Client: How can a binder satisfy both an exposed strand edge, with backbone groups to pair, and a neighbouring helix that mixes greasy and charged side chains? That is the problem posed by the KEOPS complex Pcc1-like subunit from a Hadesarchaea archaeon.

The target is: MAIRSEAVVEMVFPAPELARKAMLALKPEEVSPGGRSSARISVRRKILRLEVEARDTPSLRAALNSLLRLITVVRDMMELEEG

My starting nanobody is: QVQLQESGGGLVQAGGSLRLSCAASGSTNSIFYTGWYRQAPGKEREFVAGIDWDGGTNYADSVKGRFTISRDNAKNTVYLQMNSLKPEDTAVYYCAVTGGKITGGVLRIRFDSEYWGQGTQVTVSS

Folding the sequences together gives this model.
Amino acid sequence: MAIRSEAVVEMVFPAPELARKAMLALKPEEVSPGGRSSARISVRRKILRLEVEARDTPSLRAALNSLLRLITVVRDMMELEEG
Amino acid sequence: QVQLQESGGGLVQAGGSLRLSCAASGSTNSIFYTGWYRQAPGKEREFVAGIDWDGGTNYADSVKGRFTISRDNAKNTVYLQMNSLKPEDTAVYYCAVTGGKITGGVLRIRFDSEYWGQGTQVTVSS
Repeated sequence: MAIRSEAVVEMVFPAPELARKAMLALKPEEVSPGGRSSARISVRRKILRLEVEARDTPSLRAALNSLLRLITVVRDMMELEEG
Repeated sequence: QVQLQESGGGLVQAGGSLRLSCAASGSTNSIFYTGWYRQAPGKEREFVAGIDWDGGTNYADSVKGRFTISRDNAKNTVYLQMNSLKPEDTAVYYCAVTGGKITGGVLRIRFDSEYWGQGTQVTVSS
């Protein structure tokens, strides 16, 4: 009855510790504000995997954009820390 | 593969403005994220601004309110408008892209292999 939309994103990092740092920074975002979406975040070696579910396609797009935007910020902040 | 060419750098007085361009060629439909970075002599490279595939932008605190990143998809070019320039903005500015591609329903983003331009010098005199 309920229709759900799903997406999978895999992000490949230069090193496993960077993937783990990104996962830790994103962990609080697994529960979306208002319950419109959810994300499962996992890491294996250098790959961070996001599995995102939402009630409909617009909600899925919003959740993905929010998470991906956060990841690019985290990625750029990692550059500053390593430098 | 993506090739990047920066342009628009130069010498400008403090308070002035410059617009940098990052023209992309090659497999430009696989660009997930484009960022501007800068490196002053004797310092480490730092993030300046970025624009994602959906047009979302992010800025370093040191440039917020003064710099604006934008994109012209028809020209495959990303711009950095730099206003109210200060001597501490003096650096070589680089653009870099992160590739992203959907294969088998999975979006794969490669932060482990990015493409970089050669850089353009910006010098702000007091």

Consultant: Its CDR3 pairs with the strand, while CDR1, CDR2 and the framework meet the helix. Numbering is sequential along each chain. Every structure and binding effect we discuss is computed, not measured.

Client: Start with D112N in CDR3. Asp112 makes a backbone hydrogen bond with target Val12 and touches Val12, Phe13 and Pro14. Is this mutant predicted to be a poorer binder than the starting design?

Consultant: Yes, far poorer, so we keep the original. No reliable pose emerges. Asparagine is similar in size, so the charge may matter, though the contacts don't show why.

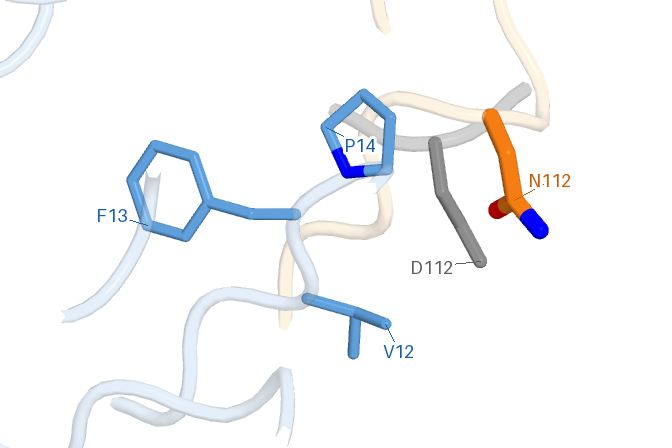
D112N laid onto the earlier pose, with the old side chain gray, the new one orange, and target Val12, Phe13 and Pro14 blue. In every panel, a dashed line is a polar contact in that particular model; the text follows the consensus of the predictions, so the two can differ.

Client: In CDR2, Asp54 hydrogen-bonds to target Asn65 and salt-bridges to Arg69; in CDR3, Arg110 rests on target Val12. Do D54E and R110F together make modelled binding less effective?

Consultant: No, more effective, and both changes carry forward. Glu54 keeps both bonds and adds packing against target Asn65. Phe110 still covers target Val12, which binder Arg108 leaves. Longer reach or a greasier partner for valine could help, but neither change is isolated.

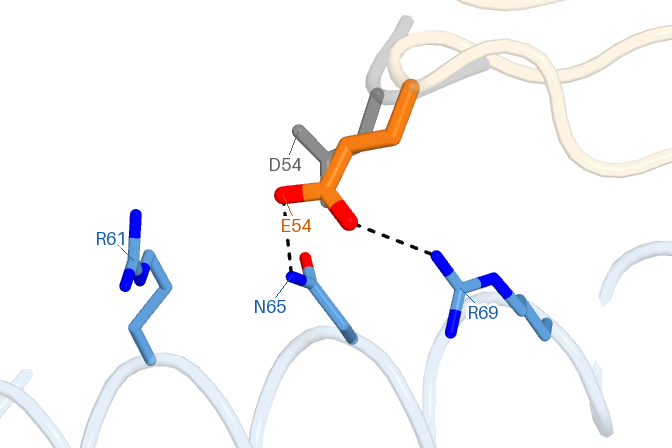
D54E beside target Arg61, Asn65 and Arg69.

Client: CDR3's Phe111 lies against target Met11, Phe13 and Arg75, and pairs its backbone with Val12. Should F111S weaken or strengthen binding?

Consultant: It greatly weakens predicted binding and leaves the pose uncertain. Small, polar serine probably cannot fill the ring's hydrophobic space.

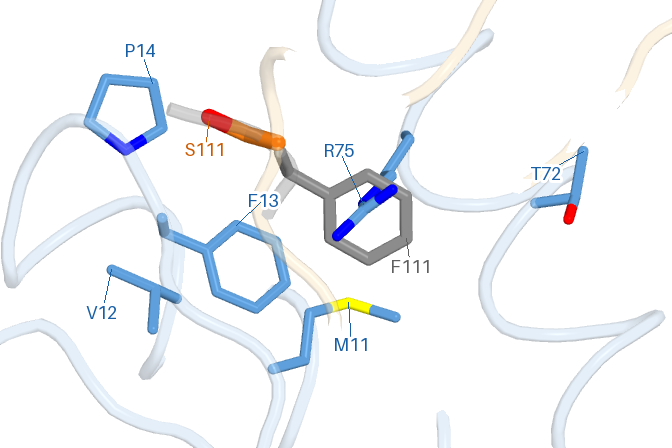
F111S with target Met11, Val12, Phe13 and Arg75.

Client: Take W53Q with F110L. CDR2's Trp53 hydrogen-bonds to target Asn65 and touches it, Leu68 and Arg69; binder Phe110 covers target Val12. Is this a poorer predicted binder than the best design so far?

Consultant: Yes, much poorer. Gln53 only grazes target Asn65, while Leu110 keeps the Val12 contact. Binder Tyr37 and Asp112 lose packing against target Asp76 and Phe13, respectively. I suspect the missing indole, though either change could contribute.

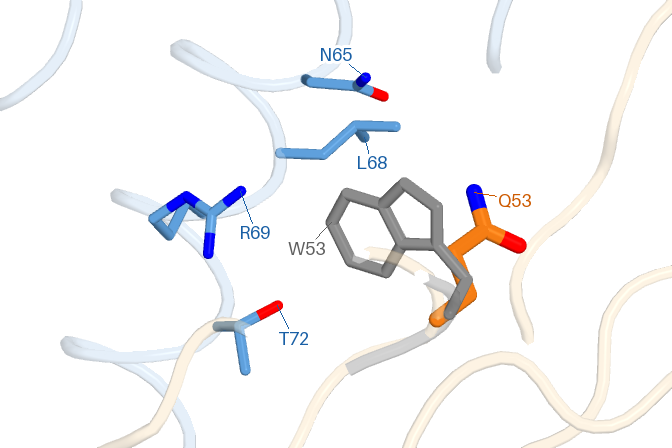
W53Q near target Asn65, Leu68, Arg69 and Thr72.

Client: CDR2's Asn58 hardly reaches target Val73. Is N58R expected to make binding less effective?

Consultant: No, more effective, so it joins D54E and R110F in the best design so far. Arg58 salt-bridges to target Asp76, hydrogen-bonds to Thr72's backbone and lies against Val73 and Asp76. Binder Trp116 also meets target Leu80. A long, positive side chain seems to reach an acid that asparagine cannot.

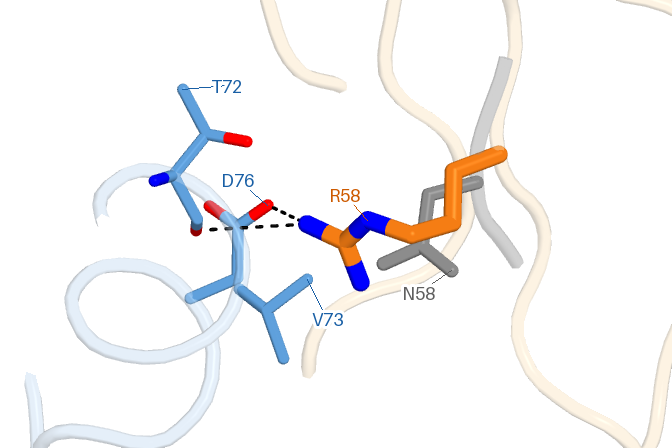
N58R with target Thr72, Val73 and Asp76.

Client: Binder Phe111 now touches target Ile71 as well as Met11, Phe13 and Arg75. Does F111L weaken or strengthen computed binding?

Consultant: It weakens it. Leu111 keeps the backbone bond and packing on target Phe13 and Arg75, but loses Met11 and Ile71, and several contacts shift elsewhere. Being hydrophobic is apparently insufficient without the ring's size and shape.

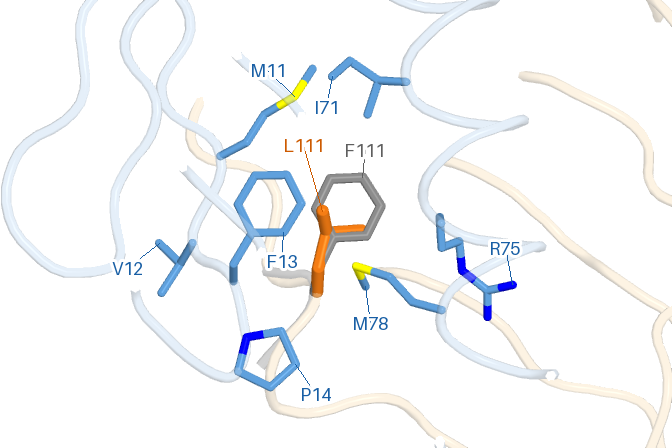
F111L among target Met11, Phe13, Ile71 and Arg75.

Client: CDR3's Glu114 forms a salt bridge with target Arg75. Is the E114N mutant expected to bind more poorly than the best design so far?

Consultant: Yes, more poorly. Asn114 hydrogen-bonds to target Glu79 instead, and binder Trp116 leaves target Leu80. The neutral bond probably doesn't repay the lost charge pair.

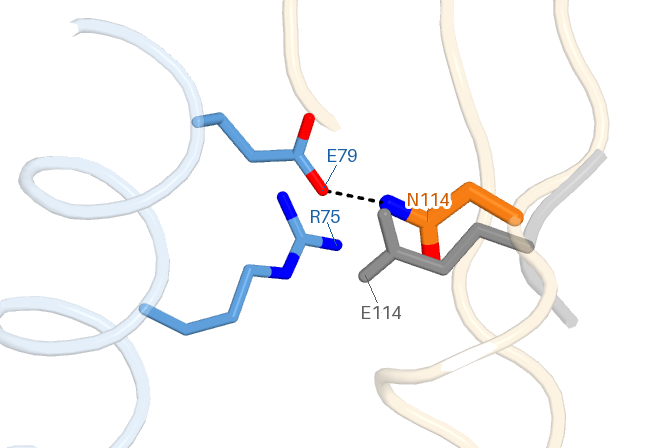
E114N beside target Arg75 and Glu79.

Client: In CDR3, Thr98 skims target Arg75, while Ile109 touches target Met11 and pairs its backbone with Glu10 and Val12. Do T98D and I109K make predicted binding less effective?

Consultant: Yes, far less, with no dependable pose. Putting lysine's charge against methionine may disturb the strand pairing, but the aspartate could also be responsible.

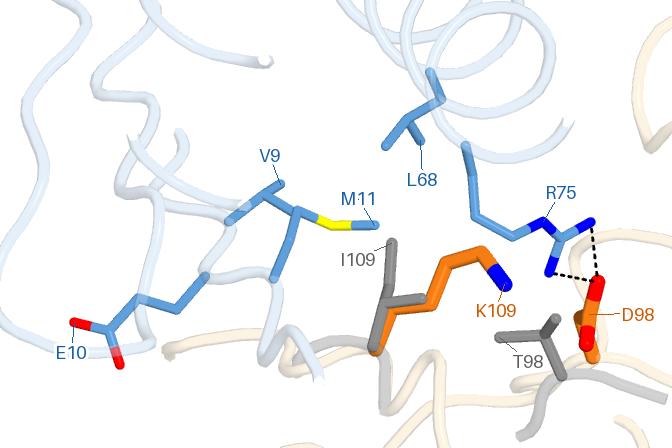
I109K and T98D with target Val9, Glu10, Met11, Leu68 and Arg75.

Client: Does T98I alone, replacing that light touch on target Arg75, weaken or strengthen modelled binding?

Consultant: It weakens it. Ile98 does press against Arg75, but binder Glu114 now sits near the like charge of target Glu79, and binder Trp116 loses target Leu80. The extra bulk may unsettle its neighbours.

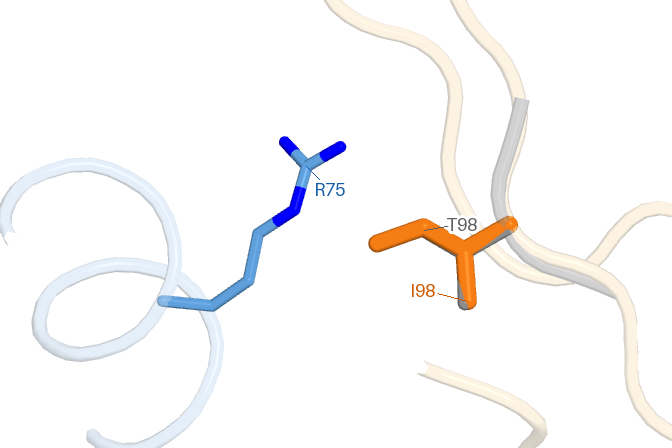
T98I next to target Arg75.

Client: Binder Trp53 currently hydrogen-bonds to target Asn65 and covers Leu68, Arg69 and Thr72. Is W53Y a poorer predicted binder than the best design so far?

Consultant: Yes, poorer. Tyr53 holds no consistent contact, and binder Glu54 loses its salt bridge to target Arg69. The broad indole probably spans this helix surface as neither tyrosine nor glutamine can.

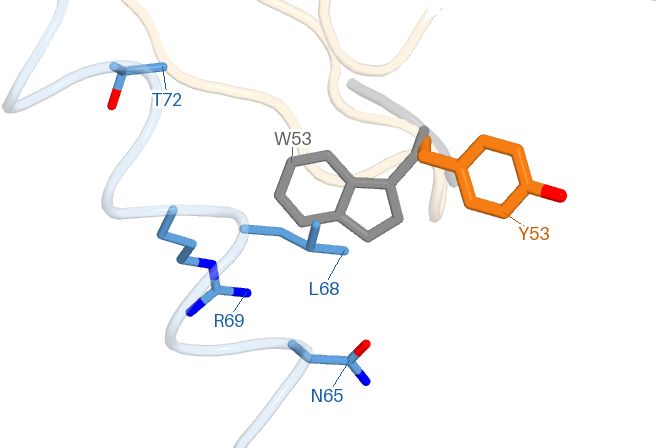
W53Y near target Asn65, Leu68, Arg69 and Thr72.

Client: In CDR3, Gly105 brushes target Val8, and Glu114 pairs with target Arg75. Are G105R and E114Y together expected to make binding less effective?

Consultant: Yes, much less. Arg105 still scarcely meets Val8. Tyr114 touches and hydrogen-bonds to target Arg75, but the salt bridge goes, as does binder Tyr37's hydrogen bond to that arginine. Losing the charge plausibly hurts, as with E114N, though G105R may add to the cost.

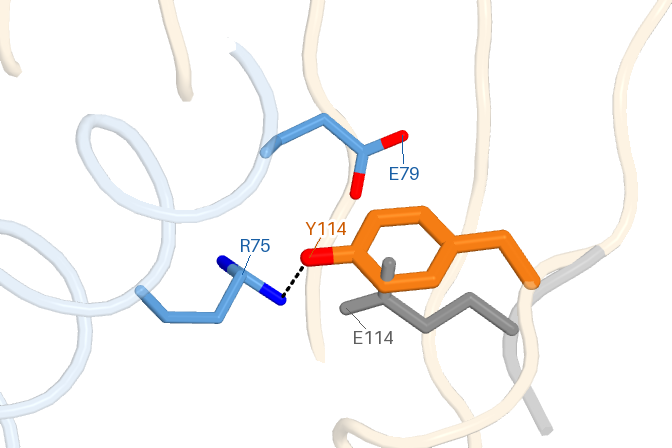
E114Y beside target Arg75 and Glu79.

Client: Consider G105D with D112V. The glycine grazes target Val8, and the aspartate lies along target Val12, Phe13 and Pro14. Does predicted binding weaken or strengthen?

Consultant: It weakens sharply, and there is no trustworthy pose to inspect. That fits a preference for binder Asp112, as D112N suggests, but these two changes can't be separated.

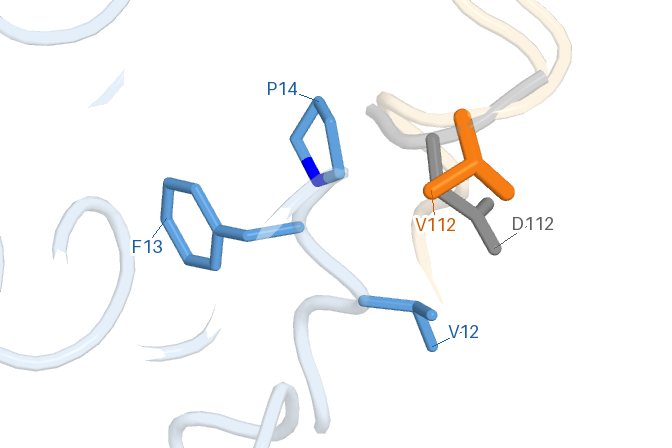
D112V with target Val12, Phe13 and Pro14.

Client: CDR1's Tyr33 touches target Thr72 and Asp76, hydrogen-bonding to the latter; CDR3's Val106 rests on target Val8 and Glu10. Is the mutant with Y33S and V106N computed to bind more poorly than the best design so far?

Consultant: Yes, far more poorly, and its placement is unresolved. Packing may suffer on helix and strand at once, in unknown shares.

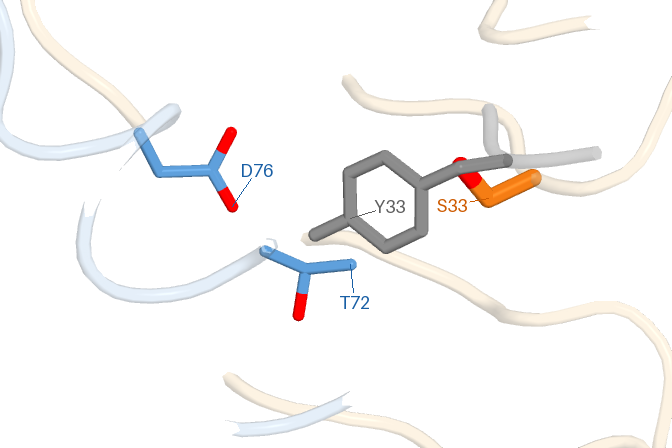
Y33S laid onto the earlier pose, beside target Thr72 and Asp76.

Client: Does Y33G alone, removing that ring from target Thr72 and Asp76, make modelled binding less effective?

Consultant: Yes, less effective. Gly33 makes no lasting contact, and binder Arg58 slips off target Val73. The tyrosine probably supports its neighbour as well as gripping the helix.

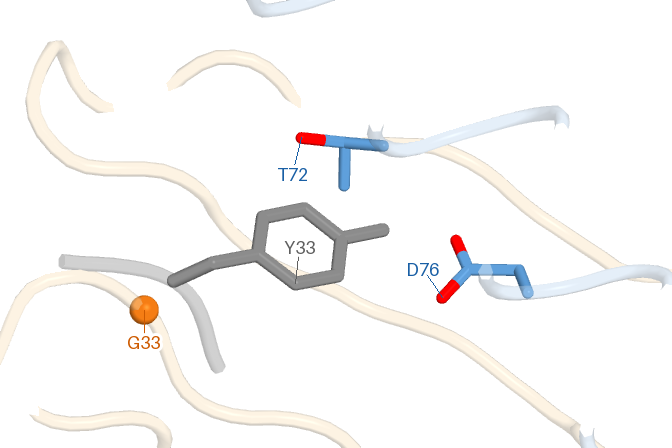
Y33G near target Thr72 and Asp76.

Client: What about F111R, replacing the ring set among target Met11, Phe13, Ile71 and Arg75? Does computed binding weaken or strengthen?

Consultant: It weakens greatly, with no convincing pose. Arginine has bulk, but likely brings an unwelcome positive charge into a greasy site beside target Arg75.

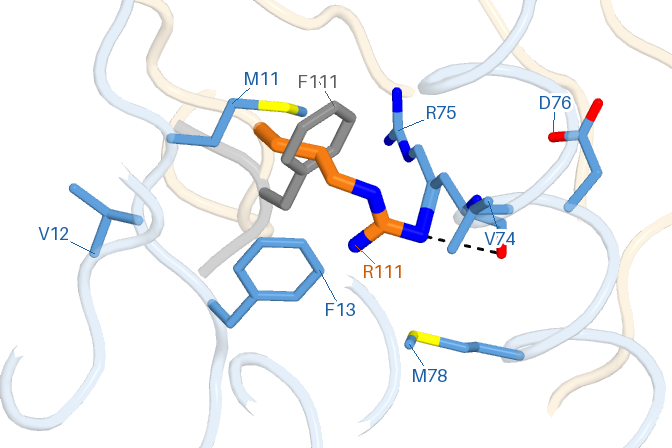
F111R among target Met11, Val12, Phe13 and Arg75.

Client: Binder Glu54 bonds with target Asn65 and Arg69, and binder Glu114 with target Arg75. Is E54S with E114Y a poorer predicted binder than the best design so far?

Consultant: Yes, by a wide margin. Ser54 merely brushes target Asn65, and Tyr114 hardly reaches target Arg75 and Glu79. Binder Tyr37, Trp53 and Trp116 each lose a contact too. Removing two salt bridges together is the likely cost.

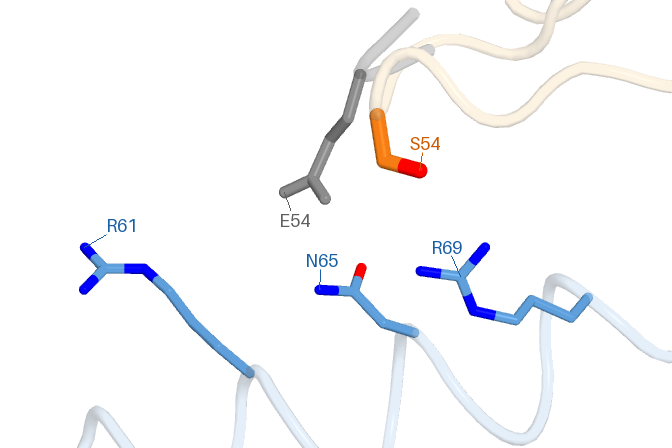
E54S beside target Arg61, Asn65 and Arg69.

Client: Which design comes out best overall?

Consultant: The one carrying D54E, N58R and R110F. It is predicted to bind far better than the start, with a confidently modelled interface.

Its sequence is: QVQLQESGGGLVQAGGSLRLSCAASGSTNSIFYTGWYRQAPGKEREFVAGIDWEGGTRYADSVKGRFTISRDNAKNTVYLQMNSLKPEDTAVYYCAVTGGKITGGVLRIFFDSEYWGQGTQVTVSS

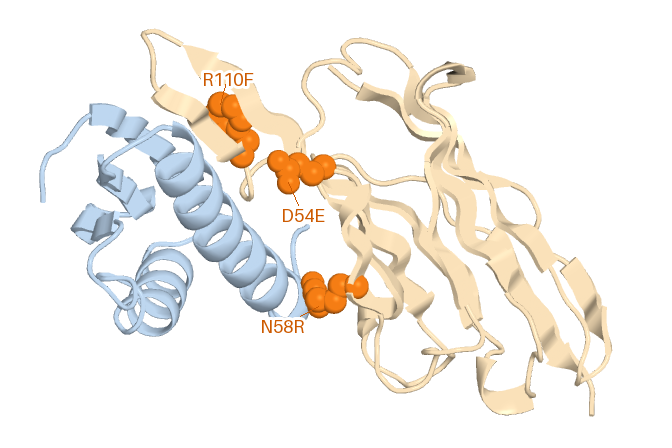
The whole final complex, with the target pale blue, the binder pale orange and the side chains that differ from the start as orange spheres.

Client: So what does this target want from a binder?

Consultant: Along the strand, the predictions favor CDR3 backbone pairing with target Val8, Glu10 and Val12, supported by hydrophobic side chains. The clearest preferences there are binder Phe111, which wedges between strand and helix, and Asp112. Evidence for binder Val106, Ile109 and Phe110 comes only from paired changes.

On the helix, they favor the binder's large aromatics, Tyr33 and Trp53, together with complementary charges: binder Asp52 and Glu54 facing target Arg69, binder Arg58 facing target Asp76, and binder Glu114 facing target Arg75. Asp52's role rests on contacts alone, and Glu54 is never changed by itself.

They argue against shrinking those aromatics, neutralizing the acids at binder positions 112 and 114, putting charge into the hydrophobic seam, or swapping binder Thr98 for bulkier isoleucine.